Single and combined changes in a minibinder against a BON domain protein

The target is a BON domain-containing protein from Cyanophyceae.

Target sequence: MGALMKSLITTGQTVSGVCYGYGALAVAPTHADAWFQAIPPERVGLGGEYDHHGLVKRVHLAFQHAVGNDAIAHLSIRQRGSVLILHGRVASQALLDQLIHIAMQVEGMTNLEIRDVVIRPAAS

Starting binder sequence: DERLRRLLRRLFAMVERLLRLSSSEEYRYRIIIRRPPNNPNAITVEMEARGVRIYAYLDGGNATIYVQ

The predicted pose of the binder on its target:
Amino acid sequence: MGALMKSLITTGQTVSGVCYGYGALAVAPTHADAWFQAIPPERVGLGGEYDHHGLVKRVHLAFQHAVGNDAIAHLSIRQRGSVLILHGRVASQALLDQLIHIAMQVEGMTNLEIRDVVIRPAAS
Amino acid sequence: DERLRRLLRRLFAMVERLLRLSSSEEYRYRIIIRRPPNNPNAITVEMEARGVRIYAYLDGGNATIYVQ
């Protein structure tokens, strides 16, 4: 019963003997939107479709859900391939740590770069 | 996952000690976290603030930290 998740949904990524990398991904359609290529994990959109900015959208949604919009209001979140780039200000070191943890759990990210994120001191 | 959380907490604590020496300014972080392509169980962390540079390598259950 618990083991009845038959990976019918998880169509194999490396179905050929050679790990094609992106080639093999291009031939394994897991969604109707993957007609031209298998969708690289960082290009999977919120609905499972191809989205050039899928990774950053999924990360942004995860941030909003976990910490709220106010907490990330001064944070710029950008995507370059499978790299997520954070820049801006956050209210605390604990919040930054939490955001890193959330981002690292999102599928398709290989690198997280934090460029000049400023932490405001507790004292105003 | 818990391993990365503990590592990051430790790295921030190390940097926070140095940042307390300069209480008049906001502090900027540059952090690079990577999943090496040849070792999917490994995570590397580079962290820099105010001239302190830390490199950490997390592989399986082992963490190695270098401070420069």

All structures and changes in binding described here are computed predictions, not laboratory measurements.

Variant 1 is R5I/E26D/I33L/R35K. In the starting binder, helix residue R5 hydrogen-bonds to target H101, and loop residue E26 rests on target V118. Strand residue I33 lies against target I100, M104 and L112, while R35, in the following loop, bonds to the target backbone at M104 and T110. Predicted binding is about the same, so the start remains the working design. The pose shifts, with L33 keeping the old contacts and K35 adding bonds to the target backbone at V106 and M109. Those gains may be offset as I5 and D26 lose their partners and backbone bonds to target V117 and I119 break.

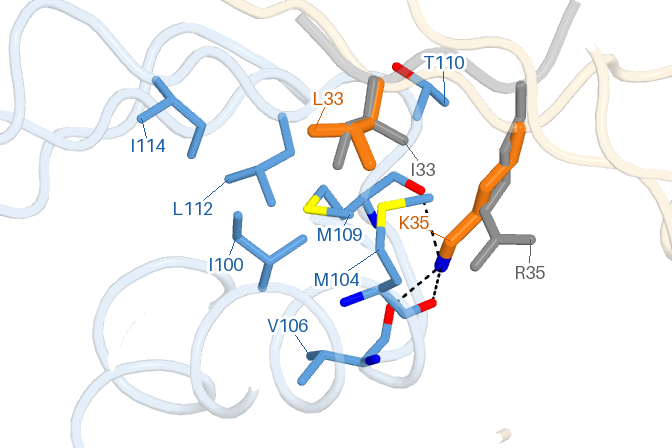
R35K and I33L beside target I100, M104, V106, M109, T110 and L112, with old side chains gray, new ones orange and target residues blue. These views use one predicted model apiece and draw its polar contacts as dashes; the text counts only contacts that most of the models share.

Variant 2, L8M, replaces a helix leucine that sits against target I100. The modelled interface improves greatly, and this becomes the working design. M8 itself only grazes target D97 and I100, but binder E16 now meets target Q93 and binder Y29 meets target L96. The flexible, unbranched methionine may let the surrounding residues settle closer.

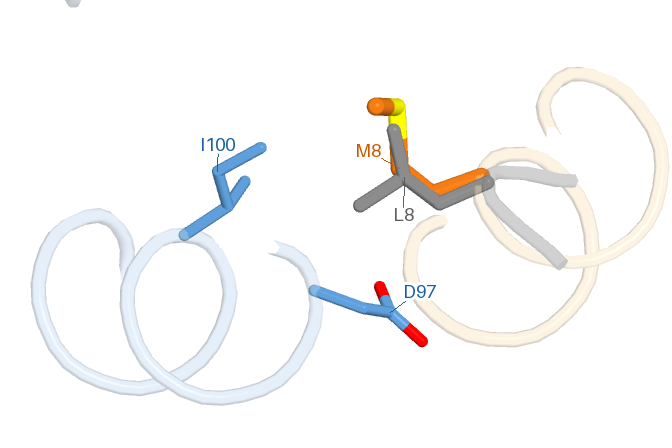
L8M beside target D97 and I100.

Variant 3 is Y27P, in the binder's first strand. Y27 shares a backbone hydrogen bond with target I119 and also leans on that residue. The calculation strongly disfavors the change, which is dropped. P27 makes only faint contact with target D116, and in the shifted pose the binder helix loses contacts with target D97, H101 and M104. Proline has no amide hydrogen and restricts the backbone, so it probably disrupts the pairing between binder and target strands.

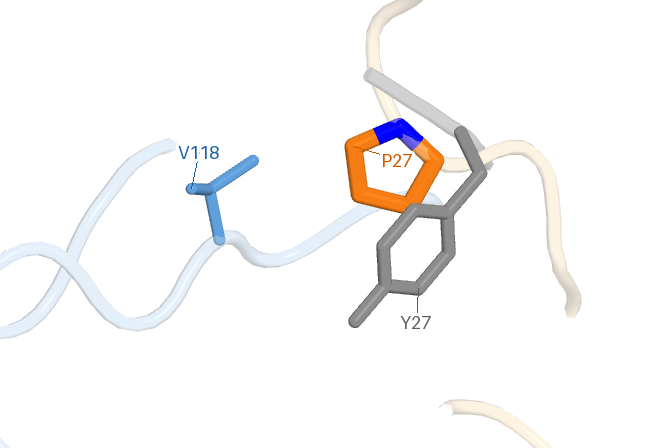
Y27P near target V118, with the old binder laid onto the new pose.

Variant 4, E16Y, changes a helix glutamate that touches and hydrogen-bonds to target Q93. Predicted affinity is much lower, and E16 stays. The tyrosine only brushes Q93, and no other contact changes. So small a difference hardly explains the size of the effect, although a bulky ring may fit poorly here.

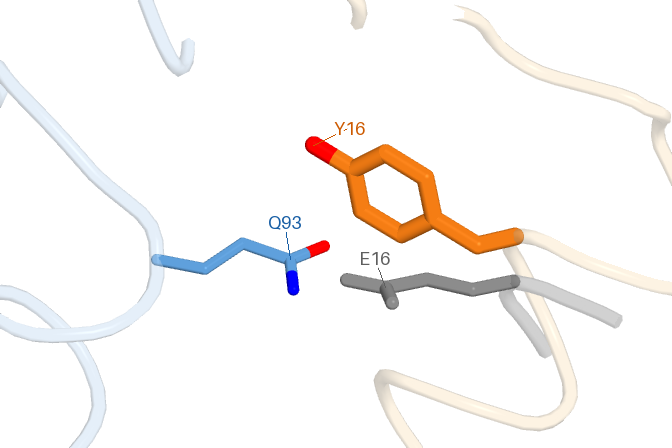
E16Y beside target Q93.

Variant 5 is R35L. In the working design, this loop arginine donates hydrogen bonds to the target backbone at M104 and M109, while its main chain pairs with target T110. The change is predicted to be harmless but brings no gain and is not kept. Leucine retains the main-chain bond and lies against M104 and T110, which may compensate for the lost side-chain bonds. Binder E16 also loses its hydrogen bond to target Q93, at no evident cost.

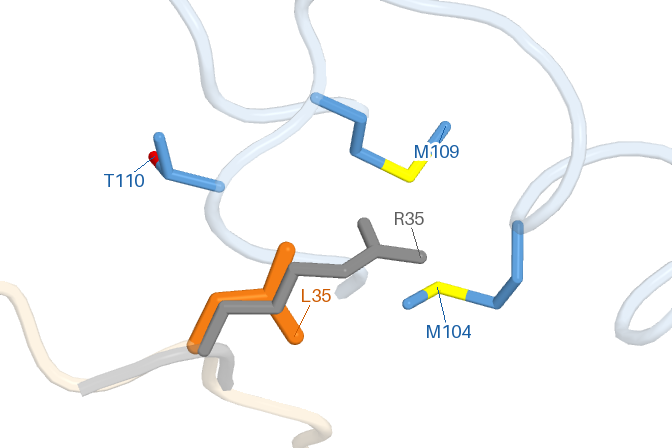
R35L with target M104, M109 and T110.

Variant 6, I32T, alters a strand residue in light contact with target L112 and E113. The calculation is indifferent, and I32 is retained. Threonine makes the same marginal contacts. Both residues are beta-branched and suit a strand, so the extra hydrophobic surface of isoleucine seems to matter little here.

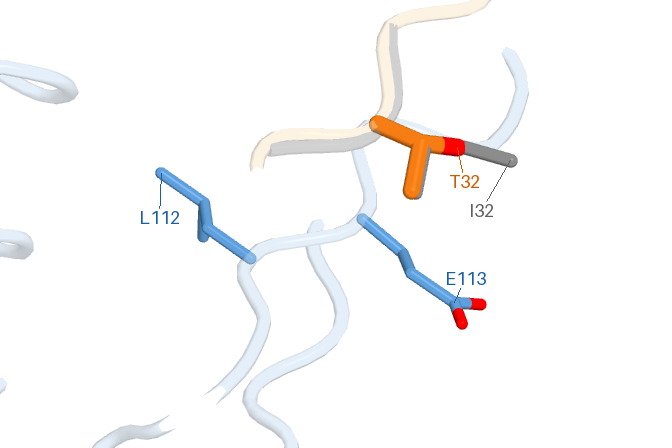
I32T beside target L112 and E113.

Variant 7 is R30N, at a strand position where arginine forms a salt bridge with target D116. Predicted binding is stronger, and N30 enters the working design. The asparagine hydrogen-bonds to the backbone of D116. Meanwhile, binder E16 loosens its contact with target Q93, and binder Y29 loses its bond to the same residue. A short polar side chain fastened to the target main chain may brace the paired strands better than a long, mobile arginine.

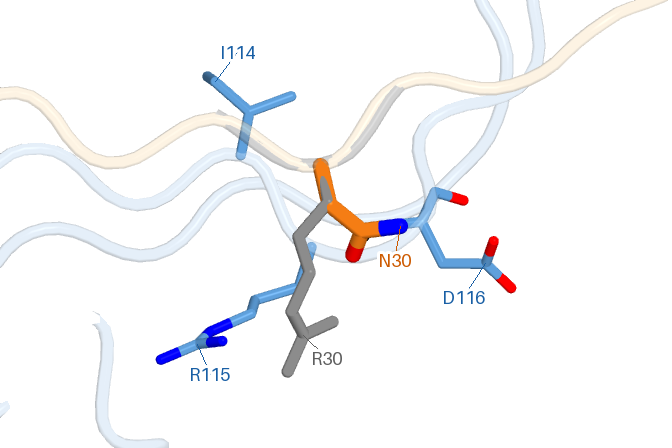
R30N with target I114, R115 and D116, the old binder laid onto the new pose.

Variant 8 is L4F/E16V/Y29F/A49V. On the binder helix, L4 contacts target M104 and E16 grazes target Q93. Binder Y29 lies against target L96 and I119 and pairs with the backbone of D116 and V117, while A49, in the binder's second strand, has no lasting target contact. The calculation favors this set, and all four changes are carried forward. F4 spans target I100 and M104, F29 keeps the pairing and the I119 contact, V16 touches the target only lightly, and V49 still has no steady partner. The pose shifts, bringing binder S23 against target A123 and giving binder E26 a salt bridge with target R89 plus contact with I119. Broader hydrophobic cover and a better seated loop may both help, but no single change can be credited.

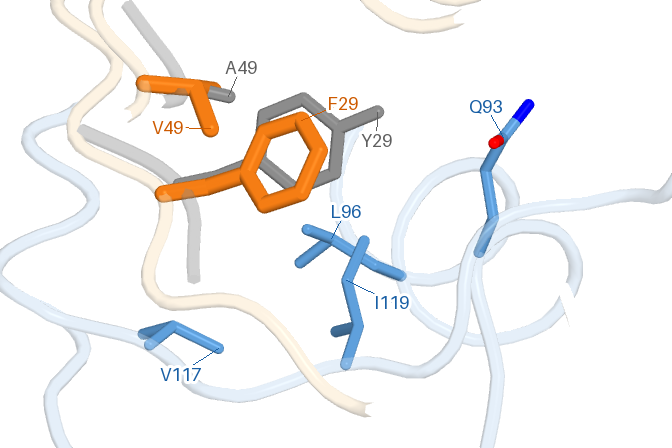
Y29F and A49V, shown with target Q93, L96, V117 and I119.

Variant 9 is F4H/F12I/E25K/E26F. The binder's F4 covers target I100 and M104, and its F12 covers target Q93, L96 and D97. In the binder loop, E25 skims target I119, R120 and P121, while E26 engages target R89, V118 and I119. The modelled interface deteriorates sharply, and the set is discarded. The binder can no longer be placed reliably, so new contacts cannot be read. Losing two phenylalanines from the helix and two negative charges near target arginines could each contribute.

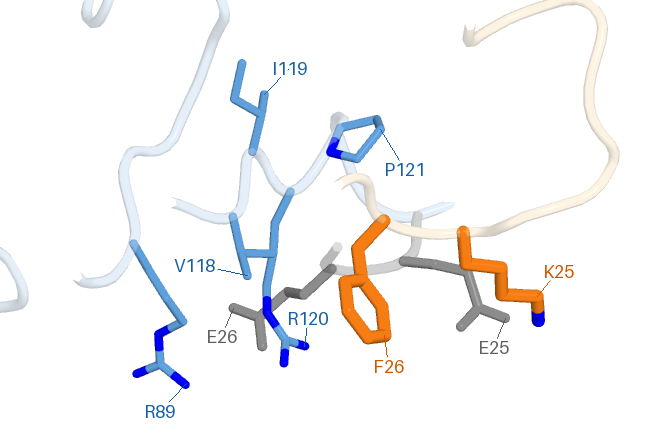
E26F and E25K with target R89, V118, I119, R120 and P121.

Variant 10, I31V, shortens a strand residue that both rests on target I114 and pairs with its backbone. Predicted affinity is lower, so I31 stays. Valine keeps both interactions, though neighboring binder N30 no longer sits snugly against target D116. The extra carbon of isoleucine probably helps fill the hydrophobic space beside I114.

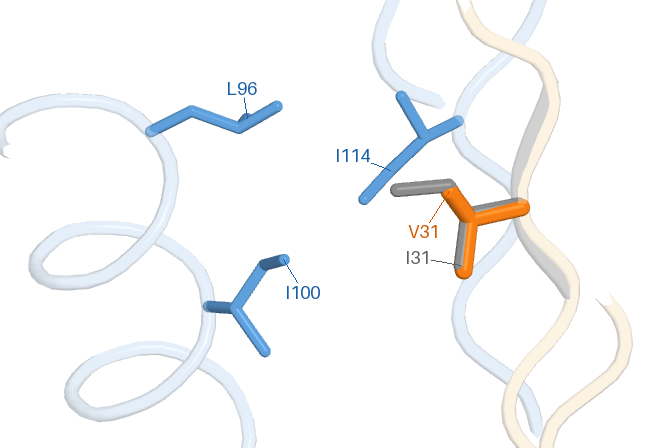
I31V with target L96, I100 and I114.

Variant 11 is F4Q/S22F/I33Q/R34T. Binder F4 and I33 share target I100 and M104, with I33 also pairing with target L112. Binder S22 lightly touches target P121, and binder R34 does the same at target T110 and N111. The combination is predicted to be very harmful and is set aside. No dependable binding arrangement emerges. Putting two polar glutamines on one hydrophobic patch is a plausible cause, although the other changes cannot be excluded.

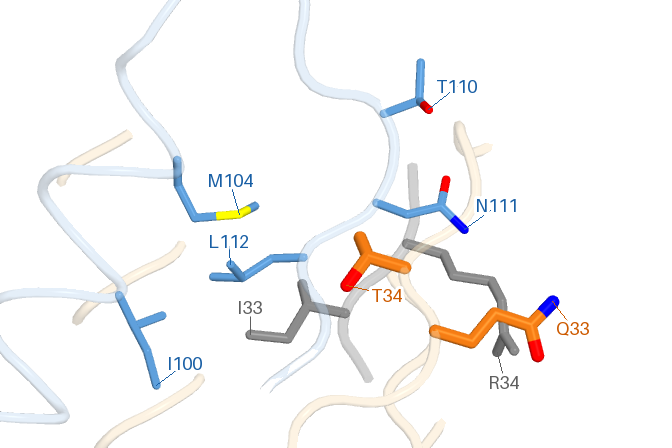
I33Q and R34T with target I100, M104, T110, N111 and L112, the variant laid onto the earlier design's pose.

Variant 12, I31H, returns to the strand residue that lies on target I114. Predicted binding is far weaker, and the working design is unchanged. The binder's position on the target becomes uncertain. Together with I31V, this suggests that the site wants an aliphatic side chain of about isoleucine's size, which a flat, polar imidazole imitates poorly.

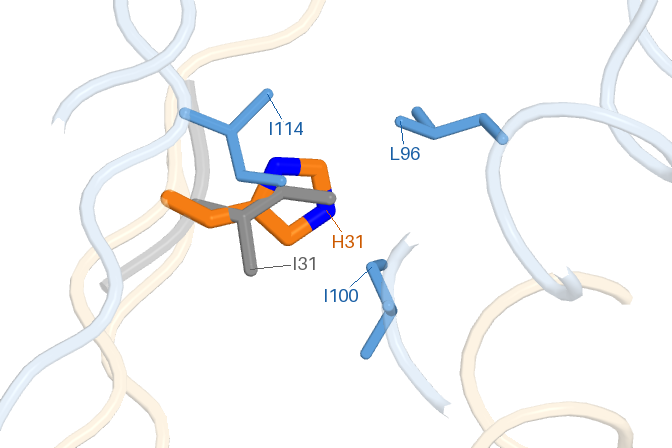
I31H with target L96, I100 and I114, the variant laid onto the earlier design's pose.

Variant 13 is R28L/F29Y/I31V/R35K. Along the binder strand, R28, F29 and I31 rest on target D116, I119 and I114 respectively, and binder R35 bonds to the target backbone at M104, M109 and T110. This set is heavily disfavored by the calculation and is not adopted. All four positions keep their contacts, and L28 adds target V118. However, binder E26 loses target R89 and I119, and binder S23 loses target A123. I31V, unfavorable alone, probably accounts for part of the decline, and the loosened loop may add to it.

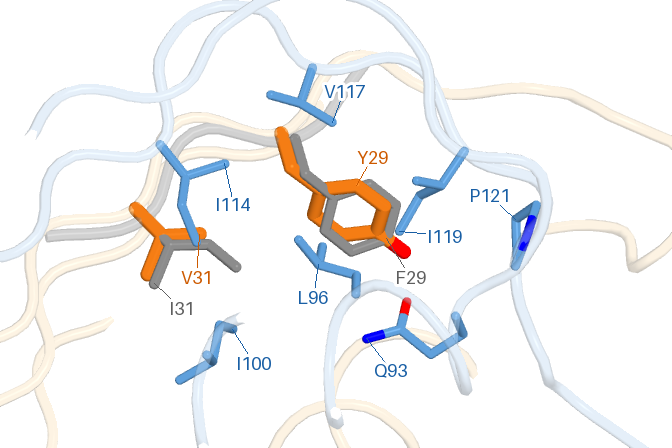
F29Y and I31V with target Q93, L96, I100, I114, V117 and I119.

Variant 14, Y27F, removes the hydroxyl from a strand tyrosine that pairs with target I119 and leans on target P121. Predicted affinity holds about level, and Y27 remains. Phenylalanine preserves both interactions, while distant binder R35 loses its bond to target M109. Set beside Y27P, this suggests that backbone pairing matters here and the hydroxyl is dispensable.

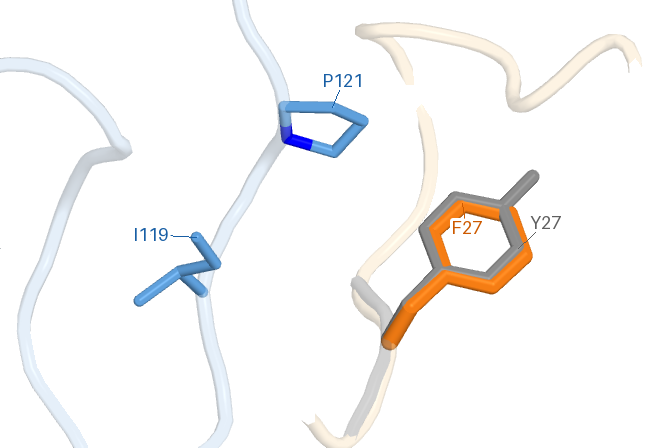
Y27F beside target I119 and P121.

Variant 15 is R5K/F12M/E26M/R35A. On the binder helix, R5 touches target H101 and F12 touches target Q93, L96 and D97. In the binder loops, E26 makes the salt bridge to target R89 and R35 holds the target backbone at M104 and M109. Much weaker binding is predicted, and none of the changes is kept. The calculation finds no trustworthy placement for the binder. Since position 35 has tolerated leucine, suspicion falls more on F12 and E26, both also replaced in variant 9, but neither is tested alone.

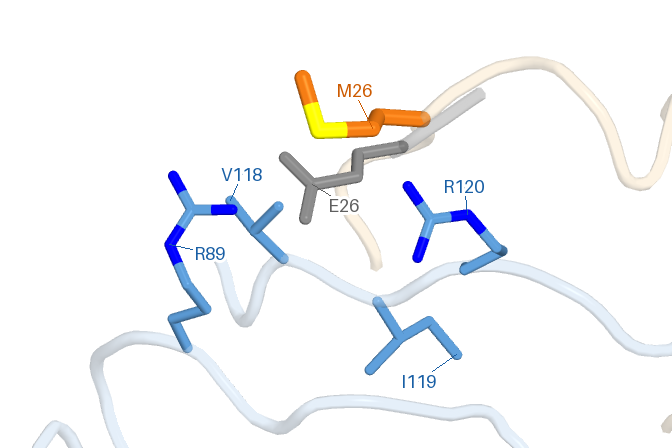
E26M with target R89, V118, I119 and R120, the variant laid onto the earlier design's pose.

Variant 16 is L21M/I31V/R35H/I43V. Binder loop residue L21 rests on target P121, I31 on target I114, and R35 bonds to the target backbone as before. I43, in the binder's second strand, just reaches target M104. The modelled interface deteriorates markedly, so the working design stands. M21 and V31 keep their partners, and H35 and V43 both lie against M104, but the arginine's side-chain bonds disappear and binder E26 leaves target I119. I31V again probably contributes, though the contacts do not fully explain so large a loss.

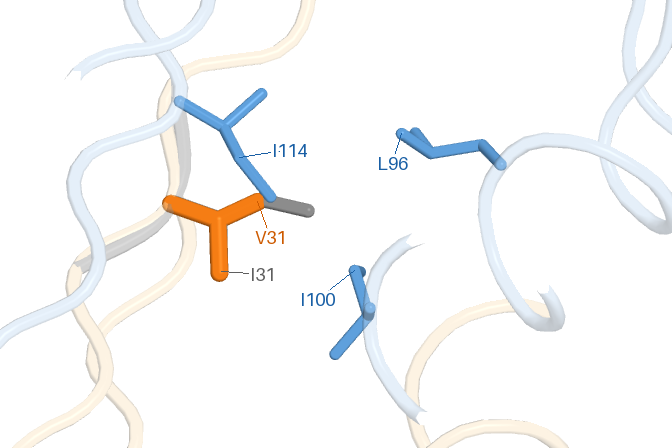
The I31V change of this set, with target L96, I100 and I114.

Variant 17 is R28L alone, at the strand position that touches target D116. The change is predicted to be neutral, and R28 is kept. Leucine maintains that contact and adds target V118. The positive charge therefore seems unnecessary, and this change is unlikely to explain variant 13 by itself.

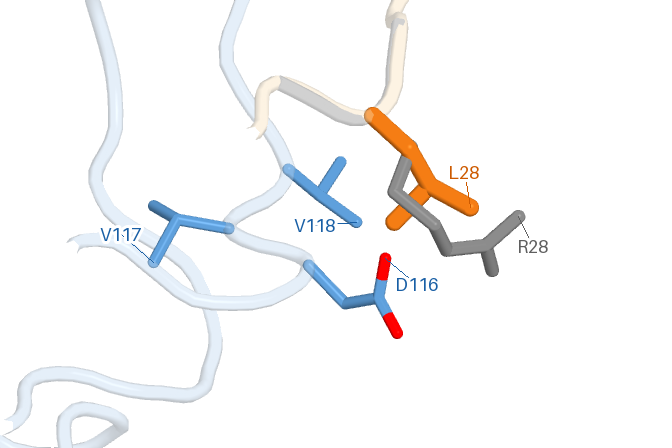
R28L with target D116, V117 and V118, the old binder laid onto the new pose.

Variant 18, E25Y, replaces a loop glutamate in glancing contact with target I119, R120 and P121. Predicted binding is weaker, and the change is dropped. Y25 stays peripheral. Binder F12, R28 and F29 gain contacts, but binder E26 loses target R89 and I119, and binder S23 loses target A123. Position 25 may act indirectly, through the shape or charge of the loop.

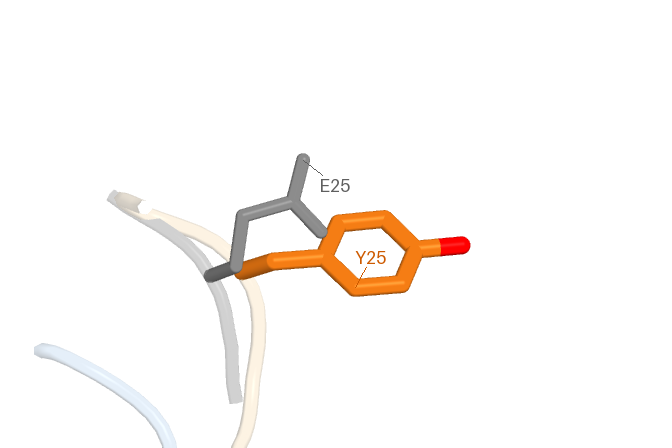
E25Y, with no target residue close enough to be drawn.

The best design overall is variant 8, which carries L4F/L8M/E16V/Y29F/R30N/A49V. Its predicted binding is far stronger than that of the start, and its interface is modelled with confidence.

Final binder sequence: DERFRRLMRRLFAMVVRLLRLSSSEEYRFNIIIRRPPNNPNAITVEMEVRGVRIYAYLDGGNATIYVQ

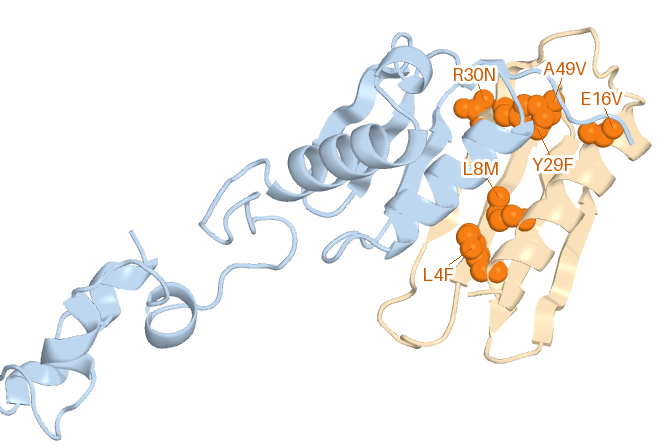
The whole final complex, with the target pale blue, the binder pale orange and side chains that differ from the start as orange spheres.

The predictions favor a binder that lays a strand alongside the target's own, with binder positions 27, 29, 31, 33 and 35 making backbone bonds to target I119, D116 and V117, I114, L112 and T110 respectively. Position 27 accepts tyrosine or phenylalanine, and position 31 prefers isoleucine to valine or histidine. The best design has an aromatic ring at 29 and an aliphatic side chain at 33. At 30, an asparagine that reaches the target backbone is preferred to a salt-bridging arginine. Positions 28, 32 and 35 tolerate the single changes tried.

Against the target helix, the predictions favor methionine over leucine at binder position 8. The best design also places F4 over target I100 and M104 and F12 over target L96, and anchors its loop through E26 to target R89, although support for these three comes mainly from combined changes. The things to avoid are proline in the pairing strand, a smaller or polar residue at 31, tyrosine at 16 or 25 and, less certainly, polar side chains at 4 and 33 or the loss of F12 and E26.